The target is a response regulator receiver domain-containing protein from Sphaerotilaceae, and the sequence used may be a single domain of it. The binder, a nanobody, sits on a surface of helices, strands and loops that mixes hydrophobic and charged side chains.

Target sequence: MKVALIEDNALLRRLMVTRLQAEASITVVGQACSENAALSTIALCAPDVVLVDLGIDGGSGLGVIERLRAARFRGRILVLSAQDRAAYEPRVLSCGADGFYDKASDFDRLVDELGTLANSAWMAE

Starting nanobody: QLQLVESGGGLVQPGGSLRLSCEASGFTISLYTMYWYRQAPGKQRELVAFITSFGSTYYADSVKGRFTISRDNAKNTVYLQMNSLRPEDTAIYYCVTNLYTRGGFQFYWGKGTPVTVSS

A model of the two together, with the target as the first chain:
Amino acid sequence: MKVALIEDNALLRRLMVTRLQAEASITVVGQACSENAALSTIALCAPDVVLVDLGIDGGSGLGVIERLRAARFRGRILVLSAQDRAAYEPRVLSCGADGFYDKASDFDRLVDELGTLANSAWMAE
Amino acid sequence: QLQLVESGGGLVQPGGSLRLSCEASGFTISLYTMYWYRQAPGKQRELVAFITSFGSTYYADSVKGRFTISRDNAKNTVYLQMNSLRPEDTAIYYCVTNLYTRGGFQFYWGKGTPVTVSS
Repeated sequence: MKVALIEDNALLRRLMVTRLQAEASITVVGQACSENAALSTIALCAPDVVLVDLGIDGGSGLGVIERLRAARFRGRILVLSAQDRAAYEPRVLSCGADGFYDKASDFDRLVDELGTLANSAWMAE
Repeated sequence: QLQLVESGGGLVQPGGSLRLSCEASGFTISLYTMYWYRQAPGKQRELVAFITSFGSTYYADSVKGRFTISRDNAKNTVYLQMNSLRPEDTAIYYCVTNLYTRGGFQFYWGKGTPVTVSS
């Protein structure tokens, strides 16, 4: 499973990449820290899953979601956010995201779910 | 093999109700967002509703307050409860998911179940 990570905090991004790559079935194929860099990276790396932090400088994560769907990205878009779920989950879903995860408490569950999905992918010979 | 099988469609009067079911086989829906799409004759397919693996829901404006999507992971089944049906709801209703395959995510469509709303 090819994953791209959009996160502007360099330390946190490095920790997330390390955790994601601990799953044998996951490959981090791209990283970006801004909206424009995200779109360029995703176009080049063609990931299966994009992980988007809403807390990019100036709150541009919603813009990434909308622009990916406008560019006809067909993969899974998952939001990681420190923002309030009740306030933001409806907005990210209506923009075309497939899920909302709390950055502080849900990241390990997110990685475990991606690993399970990759290992249980419909791949009968 | 992989299947999405819709059922529960039929003929109903305006103001009536129907409950559509979609039973999945060949994969487990527990980690998948499940979608209902519809297509009226001569029109493009349109999104009706979806439900995430966490149970969060989305509805098209044309069906909000009238339709309810739900899932039962133990039965590997998704439902669409359709209330206060209108002639404009006449369409073939499709169960859909974005299935993870060796080639990445691909949209997979059921065969559809027809719904006719007429007086």

All structures and outcomes described here are model predictions, and none comes from an experiment. Residues are numbered sequentially along each chain, not by an antibody scheme. Every substitution is in the binder, and each variant is compared with the parent sequence, meaning the best design up to that point.

S53T changes a CDR2 serine that has no stable contact with the target. The substitution is predicted to be beneficial and enters the parent sequence. Thr53 only grazes target Tyr101, Arg109 and Glu113. Elsewhere, binder Thr33 gains a hydrogen bond to the backbone of target Asp98, while binder Leu2, Leu99 and Tyr100 lose their contacts with target Trp122. This mixed exchange does not clearly explain the gain.

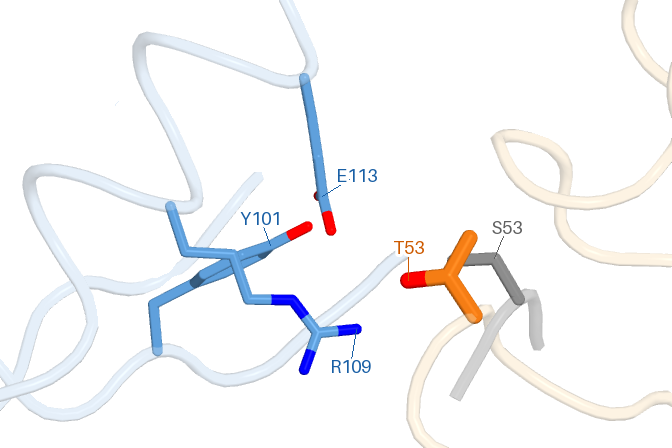
S53T is shown near target Tyr101, Arg109 and Glu113, with the old side chain gray, the new one orange and target residues blue. Throughout, dashed lines are the polar contacts of just the one model drawn; some don't hold up in repeat predictions, and the text doesn't count them.

F105Q replaces a CDR3 phenylalanine that rests against target Asp48, Val49, Gly75, Arg76 and Leu117. It is predicted to be severely harmful and is dropped. The variant cannot be placed reliably on the target, so its contacts are unknown. A flexible, polar glutamine probably cannot fill the space as the ring does.

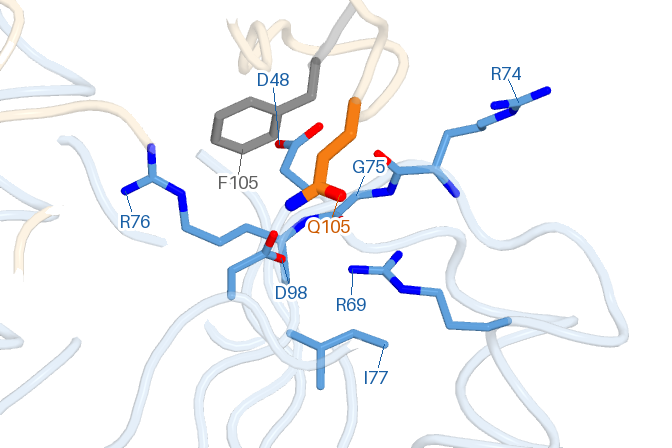
F105Q is overlaid on the parent's pose, near target Asp48, Gly75 and Arg76.

F54Y/F107Y adds a hydroxyl to each of two rings. In CDR2, Phe54 lies against target Tyr101, Asp106 and Arg109, while Phe107 in CDR3 brushes target Arg74. The pair is predicted to be helpful, and both substitutions are carried forward. Tyr54 hydrogen-bonds to target Glu89 and the backbone of Phe100, and lies against target Gly99 and Tyr101. Tyr107 still only brushes the arginine. The new bonds make position 54 the likelier source of the gain, though neither substitution is tested alone.

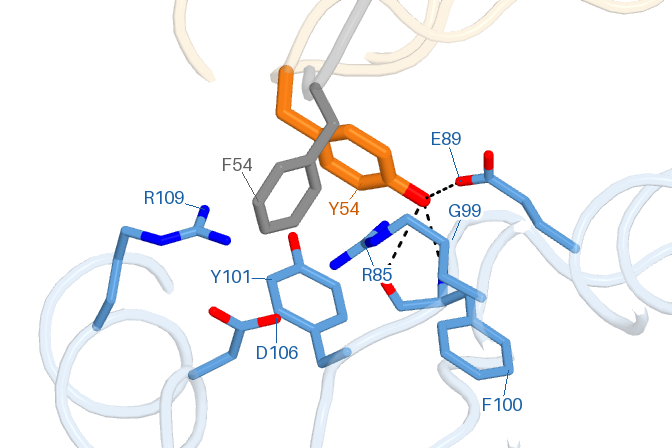
F54Y is shown with target Glu89, Gly99, Phe100 and Tyr101.

Y54R/Y100F alters that Tyr54 along with CDR3 Tyr100, which hydrogen-bonds to target Asp48 and nestles among target Met1, Leu117, Ala118 and Ala121. Predicted to be deleterious, the variant is set aside. Arg54 keeps contact with target Tyr101 and forms a salt bridge with Asp106, but loses the tyrosine's hydrogen bonds and approaches the target's positive Arg85 and Arg109. Phe100 retains the packing without the bond to Asp48. Charge repulsion or lost bonds at either position could be responsible.

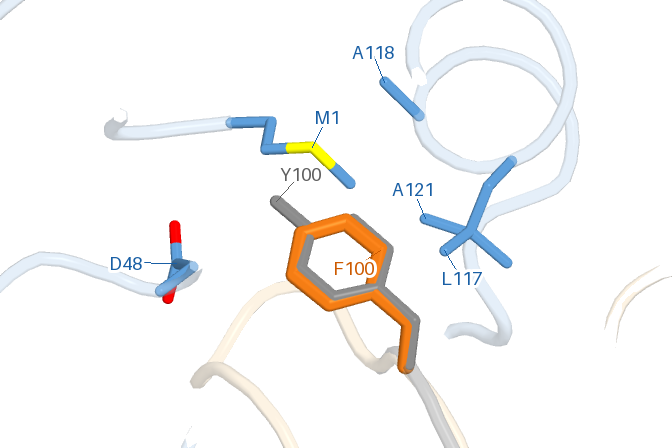
Y100F is shown among target Met1, Asp48, Leu117, Ala118 and Ala121.

Y58N exchanges a CDR2 tyrosine lying on target Leu93 and Ser94 for asparagine. The effect is predicted to be neutral, and the parent sequence keeps its tyrosine. Asn58 hydrogen-bonds to Ser94, and binder Arg102 gains a salt bridge with target Glu125. These polar contacts may offset the lost packing.

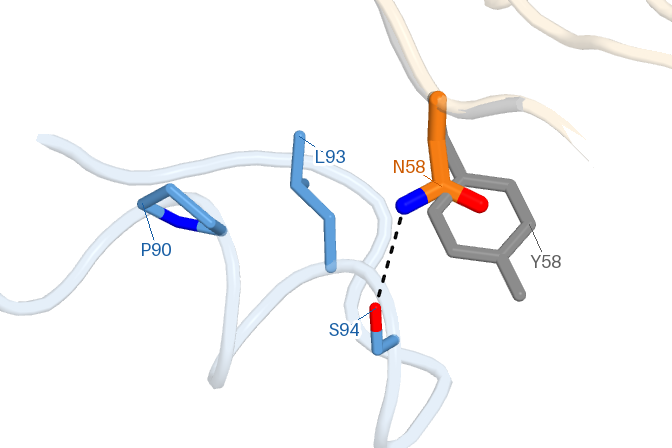
Y58N is shown beside target Pro90, Leu93 and Ser94.

T57I acts on the neighboring threonine, which makes only glancing contact with target Leu93. This substitution is predicted to be harmful and is not kept. Ile57 touches Leu93 just as lightly, so the contacts do not explain the result.

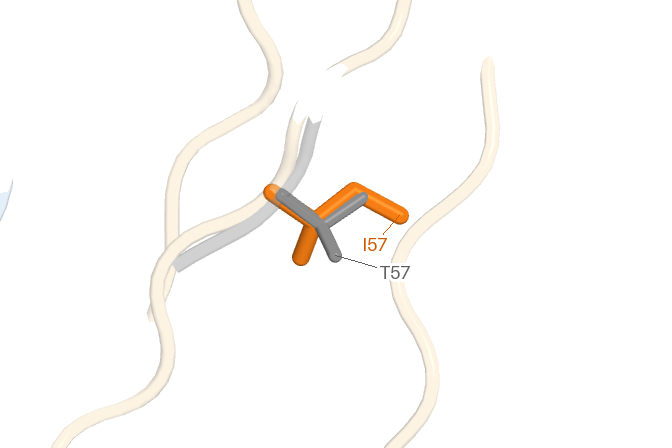
T57I is shown with no target residue close enough to draw.

Y54L puts leucine in place of the tyrosine bonded to target Glu89 and the Phe100 backbone. It is predicted to be deleterious, so Tyr54 stays. Leu54 leans on target Tyr101 and Arg109, and binder Thr53 gains a hydrogen bond to that Tyr101. These contacts apparently fail to make up for the tyrosine's ring and polar bonds.

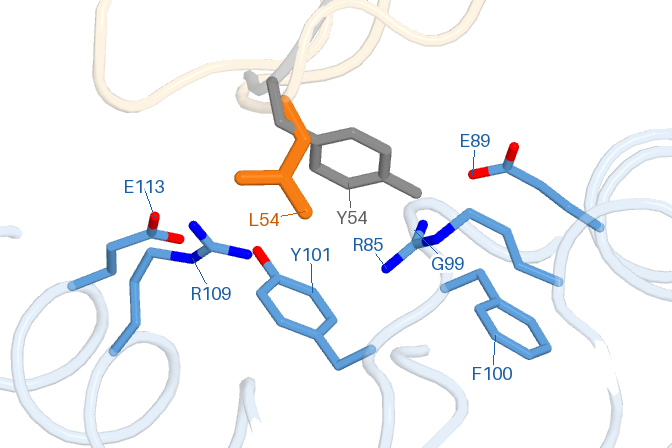
Y54L is shown with target Glu89, Phe100, Tyr101 and Arg109.

Y54F/S56R changes two CDR2 residues that each hydrogen-bond to target Glu89. Together the substitutions are predicted to be very harmful, and neither is retained. Phe54 returns to target Tyr101, Asp106 and Arg109, without the hydroxyl's bonds. Arg56 forms a salt bridge with Glu89 but sits close to target Arg85. The missing hydroxyl and the nearby positive charge may both contribute, outweighing the new salt bridge.

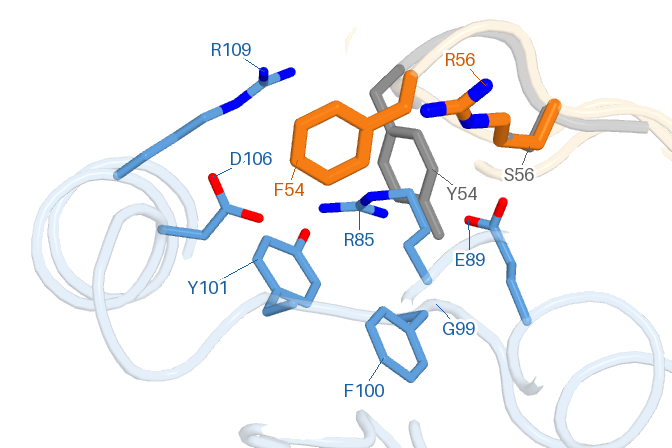
Y54F/S56R is shown near target Arg85, Glu89, Tyr101, Asp106 and Arg109.

L31M/T33H falls in CDR1. Leu31 lies against target Thr116 and Leu117 and bonds through its backbone to target Arg76, while Thr33 bonds to the backbone of target Asp98. The variant is predicted to be strongly deleterious and is discarded. Met31 contacts target Glu113, Thr116 and Leu117 but loses the Arg76 bond. His33 keeps its bond and presses against Asp98, and binder Thr52 comes away from target Leu93. The longer or bulkier side chains may shift the binder, but their effects cannot be separated.

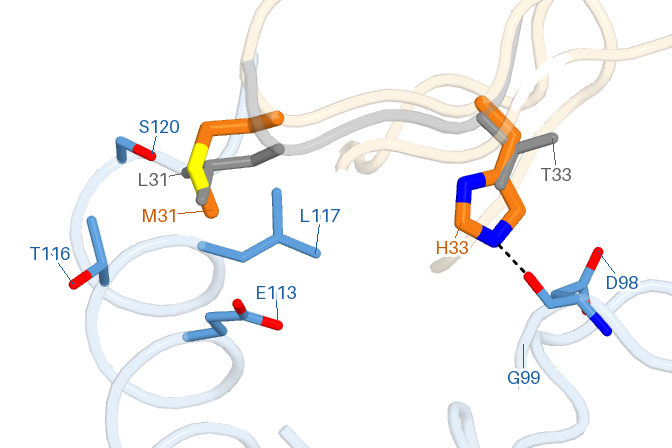
L31M/T33H is shown with target Asp98, Glu113, Thr116 and Leu117.

Y54V substitutes valine for the tyrosine that spans target Glu89, Gly99, Phe100 and Tyr101. This is predicted to be highly harmful, and the parent sequence stands. Val54 makes only faint contact with target Arg109. It is probably too short to reach even the surface that leucine covers, which would account for its larger penalty.

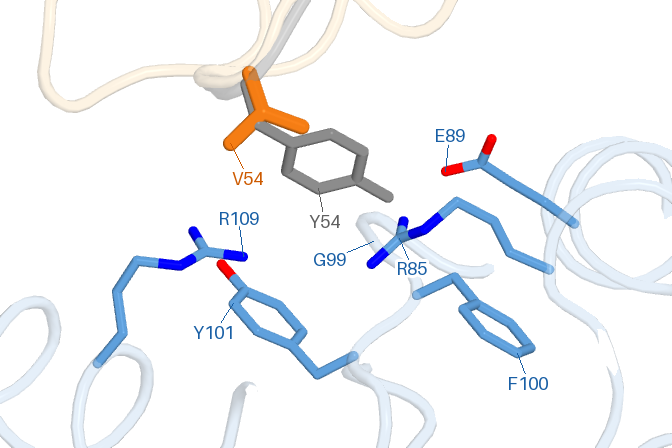
Y54V is shown with target Glu89, Gly99, Phe100, Tyr101 and Arg109.

T33N changes the CDR1 threonine that hydrogen-bonds to the backbone of target Asp98. The substitution is predicted to be beneficial and joins the parent sequence. Asn33 bonds to the same backbone. Its amide may offer better geometry, but the contacts alone show no reason for the gain.

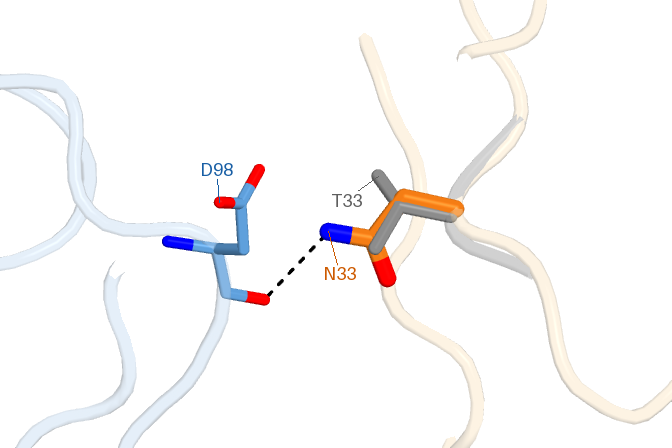
T33N is shown beside target Asp98.

L31H/F105N replaces two hydrophobic residues that meet target Leu117 and Arg76, with Leu31 also touching target Thr116 and Phe105 covering target Asp48, Val49 and Gly75. The combination is predicted to be severely deleterious and goes no further. His31 merely skims the target. Asn105 bonds to the Asp48 backbone and touches Gly75 but gives up the ring's other contacts. Binder Asn98 gains a backbone bond to target Arg76, while binder Tyr100 loses its bond to Asp48. Lost hydrophobic packing is a likely cause, in keeping with F105Q.

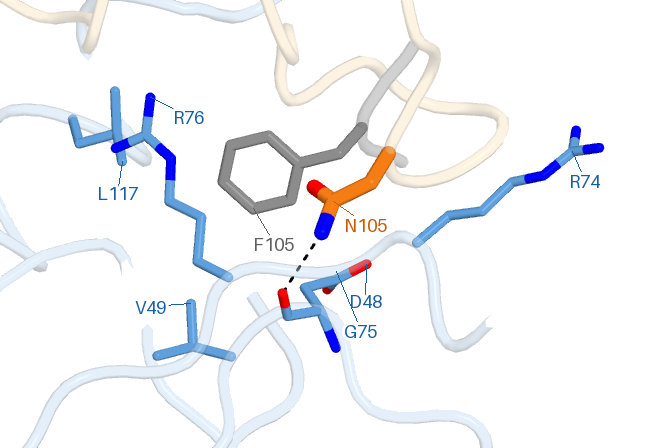
F105N is shown among target Asp48, Val49, Gly75, Arg76 and Leu117.

T101G removes a CDR3 side chain in light contact with target Ala121, Trp122 and Ala124. The change is predicted to be harmless but offers no clear gain, so Thr101 remains. Gly101 still grazes Ala121 and Trp122, suggesting that the threonine contributes little.

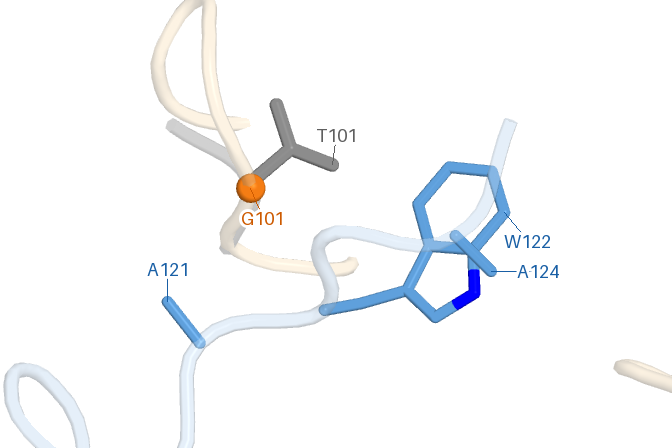
T101G is shown near target Ala121, Trp122 and Ala124.

L31F/S56Y introduces aromatic rings where Leu31 meets target Thr116 and Leu117 and where Ser56 bonds to target Glu89. The pair is predicted to be harmful and is left behind. Phe31 keeps Thr116 and the backbone bond to target Arg76 but loses Leu117. Tyr56 trades the hydrogen bond for packing against target Glu89, Pro90 and Leu93. Binder Tyr54 also settles against Glu89, while binder Phe50 and Thr52 lose Leu93. Either ring may be displacing contacts more useful than those it adds.

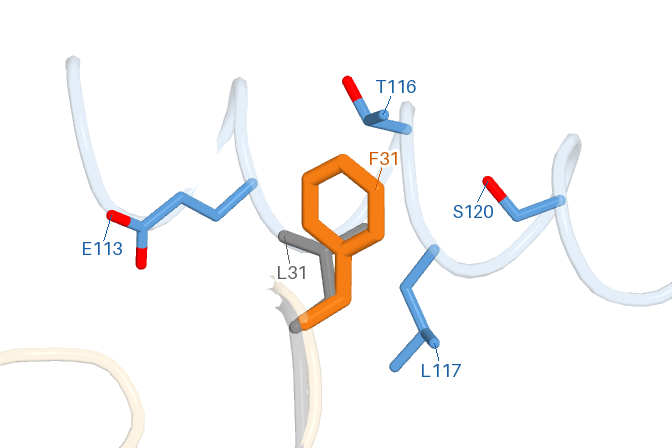
L31F is shown with target Glu113, Thr116, Leu117 and Ser120.

F50L changes a CDR2 phenylalanine resting on target Leu93. It is predicted to be deleterious, and Phe50 is retained. Leu50 scarcely reaches Leu93. Binder Arg102 gains packing and a salt bridge with target Glu125, which seemingly do not compensate for the missing ring.

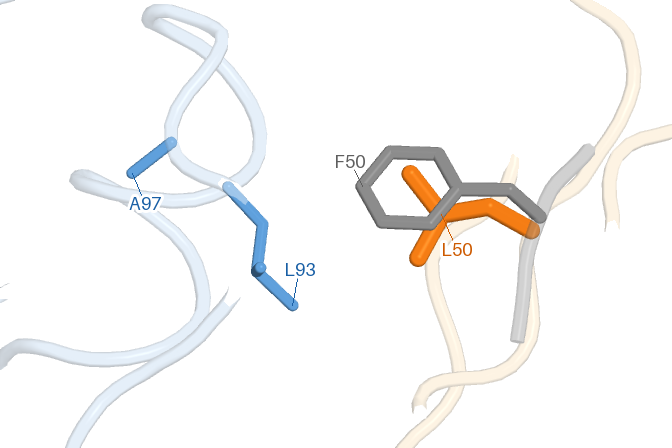
F50L is shown beside target Leu93 and Ala97.

The best design overall carries T33N/S53T/F54Y/F107Y. Together these substitutions are predicted to be strongly beneficial relative to the start, and the interface is modelled with confidence.

Final nanobody: QLQLVESGGGLVQPGGSLRLSCEASGFTISLYNMYWYRQAPGKQRELVAFITTYGSTYYADSVKGRFTISRDNAKNTVYLQMNSLRPEDTAIYYCVTNLYTRGGFQYYWGKGTPVTVSS

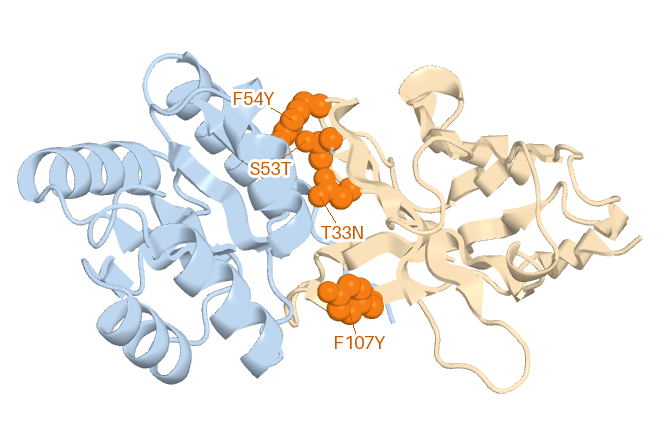
The final complex is shown with the target pale blue, the binder pale orange and the side chains of T33N/S53T/F54Y/F107Y as orange spheres.

The predictions favor a binder that covers the area around target Leu117 with hydrophobic side chains, supplied here by Leu31, Tyr32, Tyr100 and Phe105. The evidence is most direct for the ring at 105, since positions 31 and 100 change only alongside others. At binder position 54 they favor tyrosine, which combines packing against target Tyr101 with hydrogen bonds to target Glu89 and the Phe100 backbone. They also favor binder Phe50 against target Leu93, asparagine at 33 against the target's Asp98 backbone, and threonine at 53 and 57. A small polar residue at binder position 56 appears suitable, though that evidence comes from paired substitutions. Y58N and T101G are tolerated.

The predictions argue against small polar replacements for binder Phe105, aliphatic residues at 54 and leucine at 50. More tentatively, they disfavor added bulk at binder positions 31, 33 and 56, and arginines near target Arg85, even where a salt bridge forms.